# Reading an antibody interface on type-2 ice-structuring protein

The surface this antibody covers is made almost entirely of loops, which present backbone groups as well as side chains to a partner. It belongs to the type-2 ice-structuring protein of Hemitripterus americanus, a fish antifreeze protein. The binder is an Fv, the paired variable domains of a heavy and a light chain.

Target sequence: QRAPPNCPAGWQPLGDRCIYYETTAMTWALAETNCMKLGGHLASIHSQEEHSFIQTLNAGVVWIGGSACLQAGAWTWSDGTPMNFRSWCSTKPDDVLAACCMQMTAAADQCWDDLPCPASHKSVCAMTF

Starting design: VH: QVQLQESGPGLVKPSETLSLTCTVSGFSIIRYQWHWVRQAPGKGLEWLGVIYGGGITIYNTPFTSRLTISVDTSKNQFSLKLSSVTAADTAVYYCAREKRAHFDHWGQGTLVTVSS VL: EIVLTQSPDFQSVTPKEKVTITCRASQSVGKNLHWYQQKPDQSPKLLIKHASTLVSGIPSRFSGSGSGTDFTLTINSLEAEDAATYYCQQSLMMPLTFGQGTKLEIK

Predicted structure:
């Protein structure tokens, strides 16, 4: 419905957002800080369409914006948007504080897994106009 | 062992506010997601809404103007208030815990009747 | 919202028969579909999670299958205590939704 955003160079439009694939591997906390410096957050995902688009960016493991580090089992998006779409792998999350950061996995459907936040992975940033 | 128990008045007059509390034992309410589901007599299950331990709520669309779900972490309870009730709100109300996308624990349910 | 349609609405069954209940989603939910049993005057009880994973403590005569939009709950050799209403529920997208229910009665 809305006109596509004018995304910065290196960012791709997705609905009313711009999406950036960060190929430098870093911890979840550094990835979120990196996305914030770029004007956004680690990506939240709110539909199958958004999930499928992010899948086209990377077939491996990537950090996305979910975390439960404040309260085990209480998953939230770092950008403050509601977690109204949930594409967890069948046995996930484990809901332990040692693994309280969210990733898309390398599985064919790239379902979500909780992982130790200090692990180093590529990431996906998003910004909203 | 995790247990959920609904409590509150079983009879509410039309136009008043239905108020229920779910008391959780054996598990801290600040974790996971906590839901209200209702079932009108002889009917199916209807999802009302969810609260996360941090207080974020998502409500089913027909209820957004009338429904409030809240949490009291000090009492390990979460509550439902539904304003301006009518006979259509007569139902058994269940609280439930969501873990890994499914409802693994349910309260016993409490019947609330809306009648003059 | 994602609509779940169960079939049949009602079935009268004989003990030891194989019973199949279906749930069709209006759009793909992947494996984010769960099955509950509800006996009269009781709360629902989770039977199958994530389409096909049997919950601990549930008899092995229950099984689930499917992915995407089409899902099946199977009771391999029906017992009298299995007379109940069965609901599917999707967890992919809020609002969370349930199927309309399938009531099984014993002949």

Every structure here is predicted, and every binding outcome is inferred from those structures rather than measured. Numbering runs sequentially along each chain and follows no antibody scheme. Each trial makes one replacement in the parent, the best design so far, and is judged against it.

At the start, the heavy-chain binding loops lie over target Ala72 and Gly73, part of the stretch from Pro82 to Arg86, and the region from Lys92 to Asp95. The light-chain loops meet target Ser47, Asn84 to Arg86, and Ser90.

## Trial 1: heavy-chain Glu98Gln

What happens when an acid in CDR-H3 becomes its neutral amide?

Result: Glu98Gln is predicted to bind far worse, and the parent stays. Heavy-chain Glu98 forms a salt bridge with target Arg86, whereas the variant cannot be placed reliably on the target. Glutamine keeps nearly the same shape, which suggests that the negative charge is what matters.

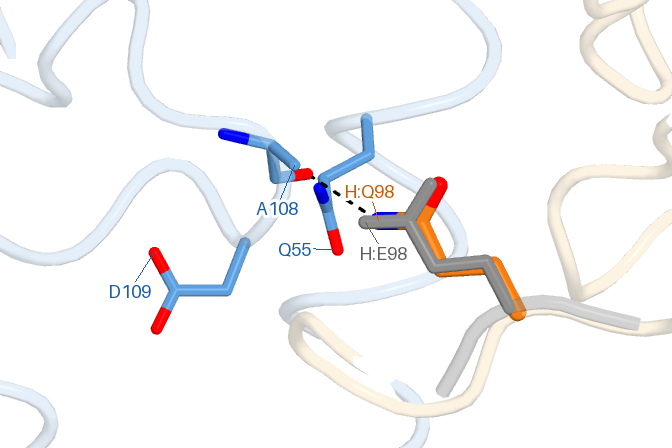
Heavy-chain Glu98Gln, with the parent overlaid on the variant's pose, shows the old side chain in gray, the new one in orange, and target Gln55, Ala108 and Asp109 in blue. Dashes in these pictures mark polar contacts in a single prediction; the description keeps to bonds found in a majority of the models.

## Trial 2: light-chain Leu92Ser

How does a small polar residue compare with leucine in CDR-L3?

Result: Leu92Ser is predicted to be very harmful and is dropped. Light-chain Leu92 rests against target Phe85, and its backbone hydrogen-bonds to that of target Arg86. With serine, no dependable binding arrangement emerges. Serine has the same backbone groups, so the likely loss is the nonpolar surface against the aromatic ring.

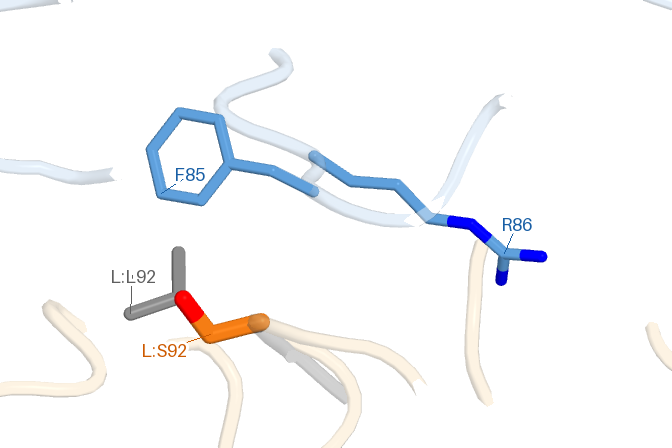
Light-chain Leu92Ser is shown with target Phe85 and Arg86.

## Trial 3: light-chain Ser91Asp

What does an acid do beside target Arg86?

Result: Much worse binding is predicted for Ser91Asp, so serine remains. Light-chain Ser91, in CDR-L3, hydrogen-bonds to target Arg86 through its own backbone, while the variant's position on the target is uncertain. A carboxylate here may crowd the site or lose its water without finding a well-placed partner.

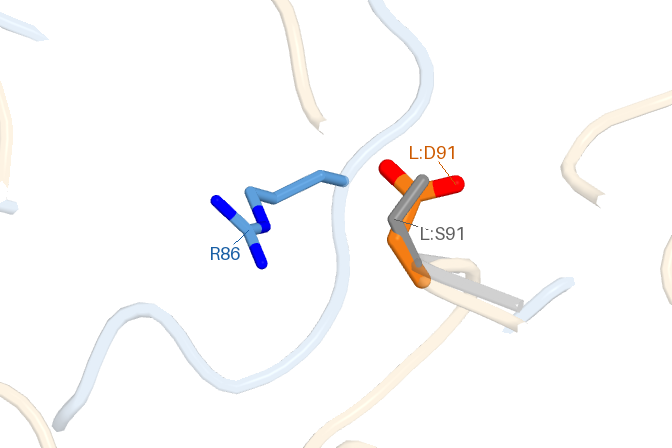
Light-chain Ser91Asp is shown with target Arg86.

## Trial 4: heavy-chain Ile30Thr

What follows when a branched CDR-H1 residue becomes smaller and more polar?

Result: Ile30Thr is predicted to bind worse and is not kept. Heavy-chain Ile30 only grazes target Gln71 and Ala74, yet the threonine variant has no trustworthy placement. Such slight contacts do not explain the result, though isoleucine might help shape its own loop.

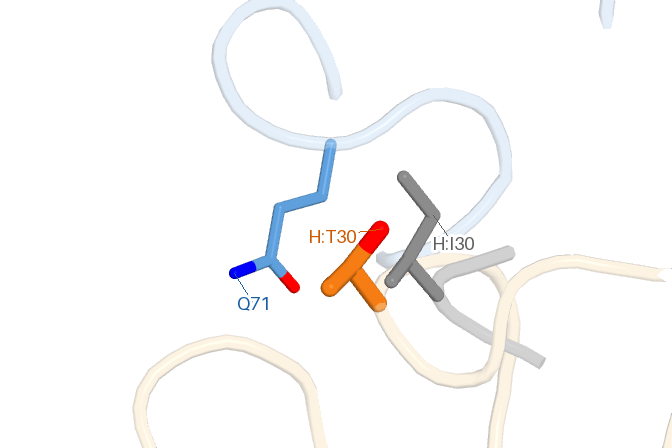
Heavy-chain Ile30Thr appears with target Gln71.

## Trial 5: heavy-chain Tyr32Ser

How does CDR-H1 respond to keeping a hydroxyl but giving up a ring?

Result: Tyr32Ser is predicted to be strongly harmful, leaving the parent in place. Heavy-chain Tyr32 lies against target Gly73 and Asp95 and shares a backbone hydrogen bond with that glycine. The serine variant yields no convincing complex. The ring probably helps by spanning separate target loops, which serine is too short to do.

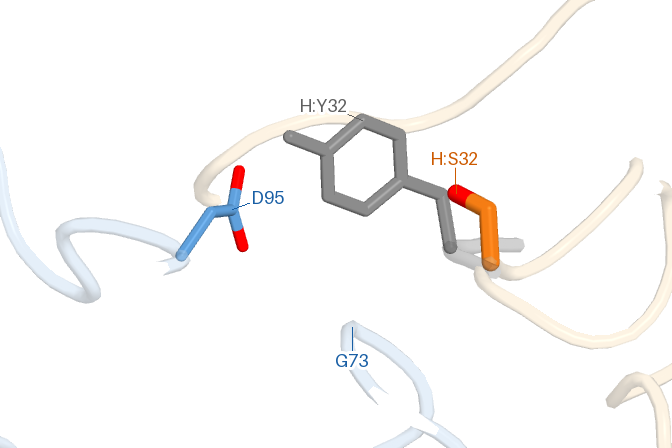
Heavy-chain Tyr32Ser appears with target Gly73 and Asp95.

## Trial 6: heavy-chain Gln33Phe

What if the neighboring amide becomes a nonpolar ring?

Result: Gln33Phe is predicted to bind far worse and is discarded. Heavy-chain Gln33 hydrogen-bonds to the backbone of target Gly73, and the variant has no reliable fit to compare. Phenylalanine's side chain has no polar group, which may suit it poorly to a site beside target backbone.

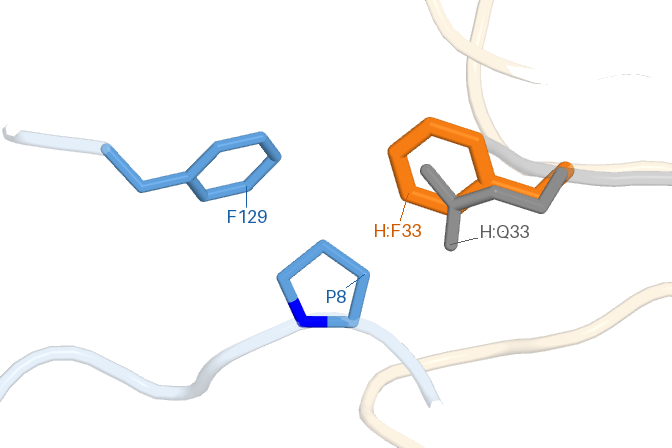
Heavy-chain Gln33Phe, with the parent overlaid on the variant's pose, is shown with target Pro8 and Phe129.

## Trial 7: light-chain Leu92Ile

Does it matter where this hydrophobic side chain branches?

Result: Leu92Ile is predicted to bind better, and this design becomes the parent. Like leucine, light-chain Ile92 sits against target Phe85 and makes the backbone hydrogen bond with target Arg86. The unchanged contacts leave the gain unexplained. Branching nearer the backbone may steady the loop or fit the ring more closely.

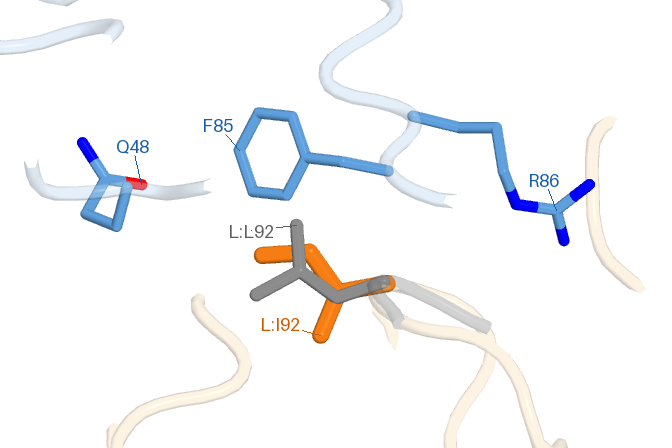
Light-chain Leu92Ile is drawn with target Gln48, Phe85 and Arg86.

## Trial 8: heavy-chain Arg100Gln

What comes of exchanging a positive charge in CDR-H3 for a shorter amide?

Result: Arg100Gln is predicted to be slightly helpful and is carried forward. In the parent, heavy-chain Arg100 hydrogen-bonds to the backbones of target Thr91 and Pro93, leans on Thr91 and Lys92, and forms a salt bridge with Asp94. Glutamine keeps the hydrogen bonds and the Thr91 packing but gives up the rest, and heavy-chain Arg31 stops packing against target Ala72. Backbone recognition seems to count for more here than charge pairing.

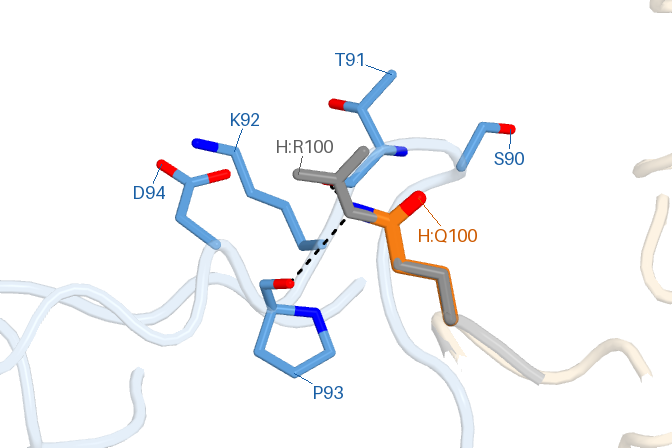
Heavy-chain Arg100Gln is drawn with target Ser90 through Asp94.

## Trial 9: heavy-chain Gln100Tyr

How does an aromatic side chain fare at the same position?

Result: Worse binding is predicted for Gln100Tyr, so glutamine stays. Tyrosine spreads across target Thr91, Lys92, Pro93 and Asp94 but lacks glutamine's hydrogen bonds to the target backbone. Heavy-chain Arg31 also trades its bond to target Asp95 for packing against target Ala72. Broader contact apparently cannot make up for well-aimed hydrogen bonds.

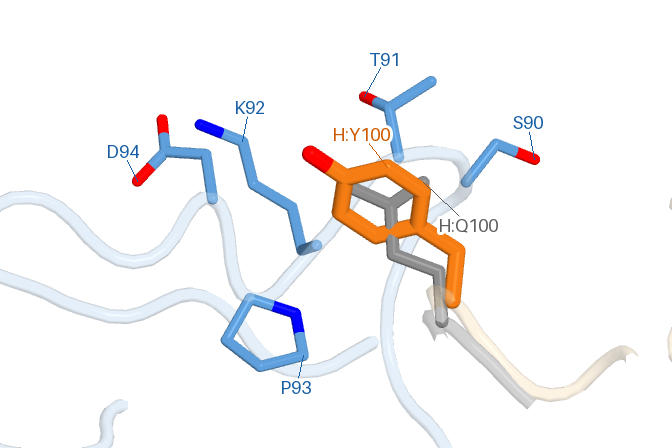
Heavy-chain Gln100Tyr is shown with target Ser90 through Asp94.

## Trial 10: heavy-chain Arg31Lys

Does the kind of positive side chain matter in CDR-H1?

Result: Arg31Lys is predicted to be harmless but no improvement, and the parent is retained. Arginine hydrogen-bonds to the backbone of target Asp95, while lysine rests on target Ala72. Heavy-chain Tyr52 and Ile56 gain packing against target Ala74 and Thr76, respectively, and heavy-chain Gly54 loses its backbone bond to target Gln71. These shifts may offset one another.

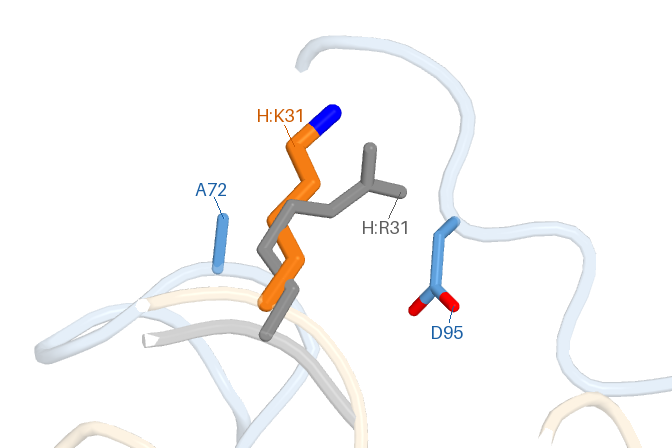
Heavy-chain Arg31Lys appears with target Ala72 and Asp95.

## Trial 11: heavy-chain Gly53Ser

What does adding a small side chain do in CDR-H2?

Result: Gly53Ser is predicted to bind about the same and is not adopted. Glycine brushes target Gln71 and Ala74, and serine brushes only Ala74. Heavy-chain Arg31 gains packing and a hydrogen bond with target Ala72, heavy-chain Tyr32 meets target Gly73, and heavy-chain Gly54 loses its bond to target Gln71. The replaced residue seems too peripheral to tip the balance.

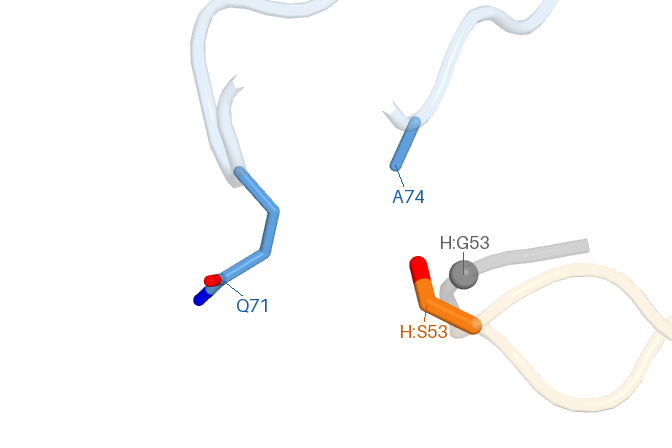
Heavy-chain Gly53Ser is drawn with target Gln71 and Ala74.

## Trial 12: heavy-chain Ile56Thr

How does a more polar residue fare farther along CDR-H2?

Result: Ile56Thr is predicted to be harmless, with no gain to displace the parent. Isoleucine skims target Thr76, and threonine makes no lasting contact. Heavy-chain Tyr32 gains packing against target Gly73, while heavy-chain Arg31 and Gly54 lose their bonds to target Asp95 and Gln71. The isoleucine probably contributes little.

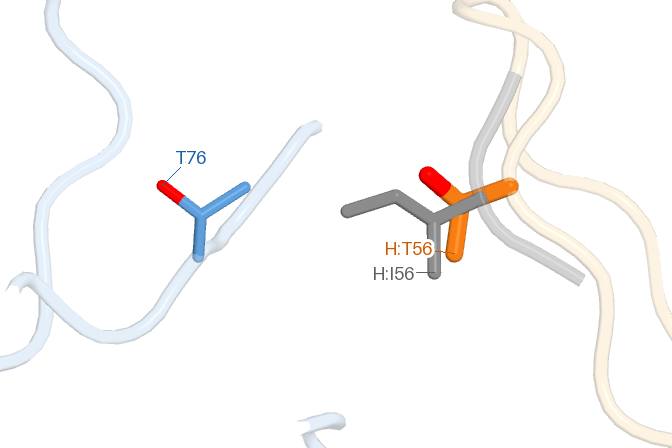
Heavy-chain Ile56Thr is shown with target Thr76.

## Trial 13: light-chain Asn32Lys

What happens with a longer, charged side chain in CDR-L1?

Result: Predicted binding is essentially unchanged by Asn32Lys, and asparagine stays. Asparagine only just reaches target Arg86 and Trp88, whereas lysine lies against target Ser87 and hydrogen-bonds to the Trp88 backbone. Packing grows elsewhere, at target Ala74, Asn84 and Asp95, but heavy-chain Arg31, Gly54 and Gln100 lose bonds to target Asp95, Gln71 and Pro93, respectively. The gains and losses appear to cancel.

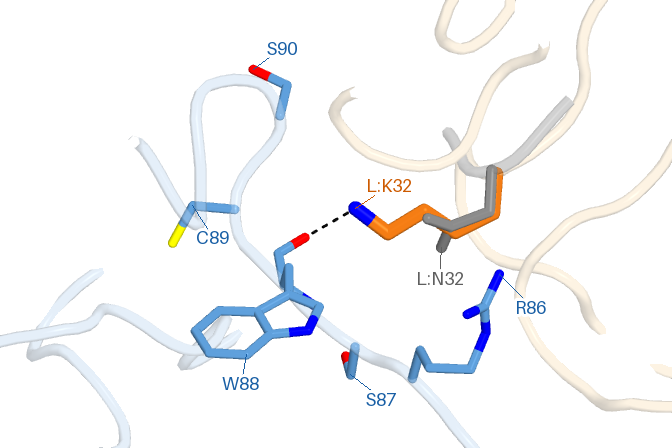
Light-chain Asn32Lys appears with target Arg86 through Ser90.

## Trial 14: light-chain Ser91Glu

How does an acid with more reach than aspartate behave here?

Result: Ser91Glu is predicted to be very harmful and is set aside. Serine's backbone bonds to target Arg86 in the parent, but the variant settles into no credible arrangement. Both acids fare badly, suggesting that this site resists added bulk, negative charge or both. Target Arg86 already has an acidic partner in heavy-chain Glu98.

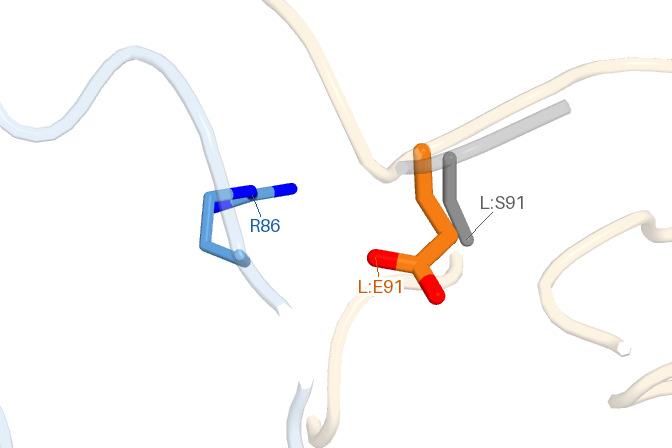
Light-chain Ser91Glu is drawn with target Arg86.

## Trial 15: heavy-chain Glu98Trp

What if the partner of target Arg86 becomes a large aromatic residue?

Result: Glu98Trp is predicted to bind far worse, so glutamate remains. The parent's salt bridge to target Arg86 becomes impossible, and the variant's placement is unreliable. Tryptophan can stack against arginine in other settings, but this result and Glu98Gln together point to a need for the carboxylate.

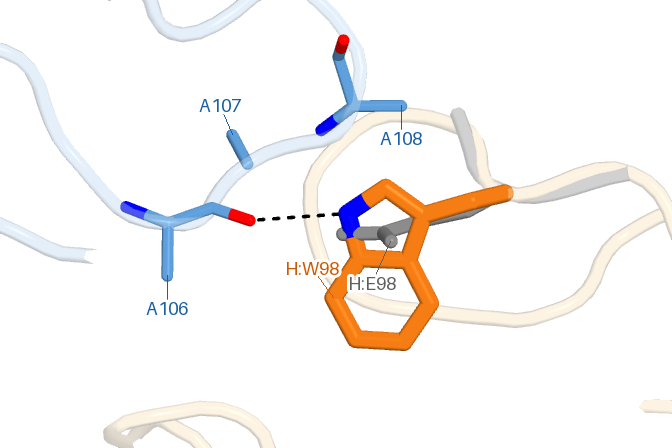
Heavy-chain Glu98Trp, with the parent overlaid on the variant's pose, is shown with target Ala106, Ala107 and Ala108.

## Trial 16: heavy-chain Ala101Gln

What does a longer polar side chain do in place of a CDR-H3 alanine?

Result: Ala101Gln is predicted to be helpful and joins the parent. Alanine has no consistent contact with the target. Heavy-chain Gln101 lies along target Arg86 and Trp88 and hydrogen-bonds to their backbones. The gain plausibly comes from reaching backbone groups that alanine cannot, with no contacts lost elsewhere.

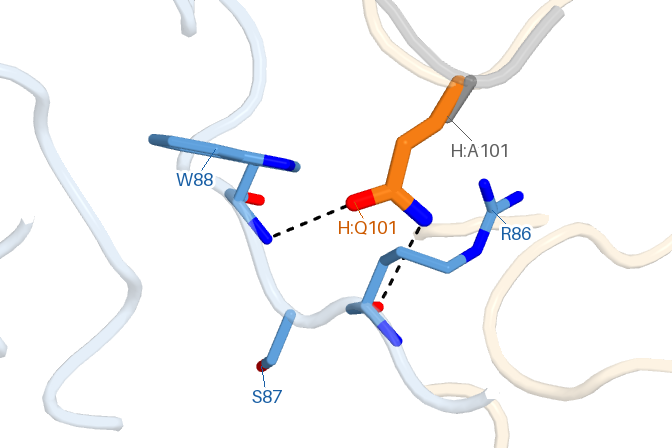
Heavy-chain Ala101Gln appears with target Arg86, Ser87 and Trp88.

## Trial 17: heavy-chain Arg31Lys

How does this replacement fare in a parent carrying heavy-chain Gln101?

Result: Once again Arg31Lys is predicted to bind about the same, and arginine is kept. The hydrogen bond to the backbone of target Asp95 gives way to packing against target Ala72. This time heavy-chain Gln33 also loses its bond to target Gly73. Either positive side chain seems acceptable.

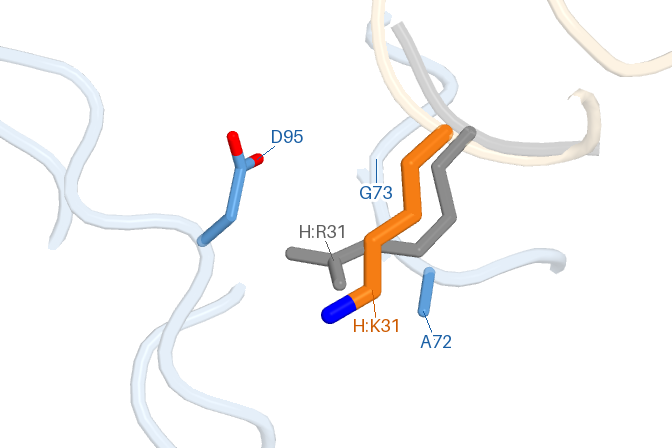
Heavy-chain Arg31Lys is shown with target Ala72, Gly73 and Asp95.

## Trial 18: light-chain Met94Asp

What follows when a flexible nonpolar residue in CDR-L3 becomes an acid?

Result: Met94Asp is predicted to bind far worse and is not carried forward. Methionine packs against target Asn84 and Arg86 and shares a backbone hydrogen bond with Asn84. Aspartate keeps the Asn84 contacts but exchanges the Arg86 packing for a salt bridge.

Heavy-chain Tyr52 gains a hydrogen bond to target Arg86, and heavy-chain Arg31 swaps its bond to the backbone of target Asp95 for packing and a salt bridge. Heavy-chain Tyr32 loses its packing against target Asp95, and heavy-chain Gln33 its bond to target Gly73. The new charge pairs probably do not repay the lost packing and the cost of stripping water from aspartate.

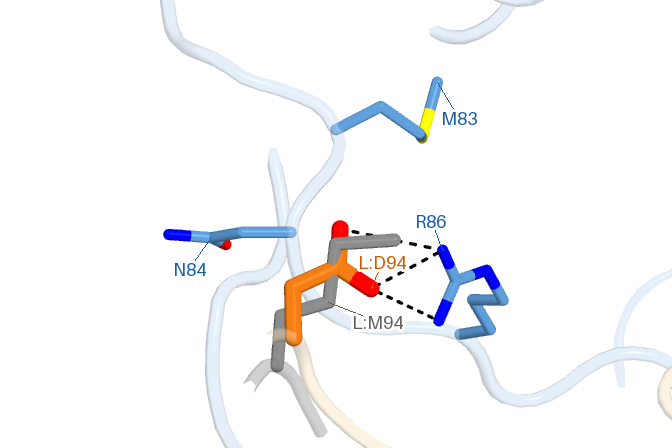
Light-chain Met94Asp is drawn with target Met83, Asn84 and Arg86.

## Trial 19: heavy-chain Gln33Tyr

How does a ring bearing a hydroxyl compare with glutamine here?

Result: Gln33Tyr is predicted to be harmless, though no better, and the parent stands. Glutamine's bond to target Gly73 gives way to glancing contact with target Gly73, Trp75 and Arg86. Heavy-chain Tyr52 moves its hydrogen bond from the backbone of target Met83 to that of Trp75. Heavy-chain Gly53 and Ile56 engage target Gln71 and Ala74, while heavy-chain Arg31 and Tyr32 lose contacts with target Asp95. Given the contrast with phenylalanine, a polar tip may be what makes the ring tolerable, although no hydrogen bond from it to the target is seen.

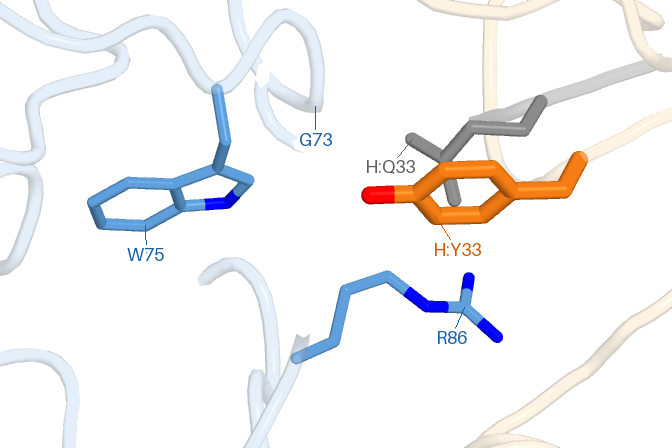
Heavy-chain Gln33Tyr appears with target Gly73, Trp75 and Arg86.

## The final design

The best design combines light-chain Leu92Ile with heavy-chain Arg100Gln and Ala101Gln. It is predicted to bind far better than the starting design, and its interface is modelled with confidence.

Final design: VH: QVQLQESGPGLVKPSETLSLTCTVSGFSIIRYQWHWVRQAPGKGLEWLGVIYGGGITIYNTPFTSRLTISVDTSKNQFSLKLSSVTAADTAVYYCAREKQQHFDHWGQGTLVTVSS VL: EIVLTQSPDFQSVTPKEKVTITCRASQSVGKNLHWYQQKPDQSPKLLIKHASTLVSGIPSRFSGSGSGTDFTLTINSLEAEDAATYYCQQSIMMPLTFGQGTKLEIK

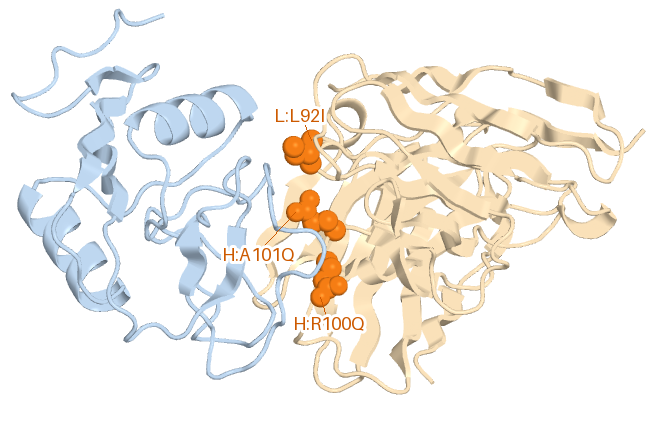
The whole final complex shows the target in pale blue, the binder in pale orange, and the side chains that differ from the start as orange spheres.

## What this target wants from a binder

The predictions favor an interface centered on target Arg86, with glutamate at heavy-chain position 98 as its charged partner. Around that pair, they favor small, neutral serine at light-chain 91, hydrophobic isoleucine at light-chain 92 against target Phe85, and methionine at light-chain 94 against target Asn84 and Arg86.

They also favor side chains that hydrogen-bond to the target's loop backbone. Glutamine does this at heavy-chain 100, reaching target Thr91 and Pro93, and at heavy-chain 101, reaching target Arg86 and Trp88. In CDR-H1, the models prefer to keep heavy-chain Ile30 and the ring of Tyr32, with a polar-tipped residue at position 33. The replacements tried at heavy-chain 31, 53 and 56 and light-chain 32 make little predicted difference.

The predictions argue against removing the charge at heavy-chain 98, adding acids at light-chain 91 or 94, and shrinking heavy-chain 32 or light-chain 92 to serine. They also disfavor phenylalanine at heavy-chain 33 and tyrosine at heavy-chain 100. On this surface, an extra salt bridge or a wider patch of contact does not by itself mean better predicted binding.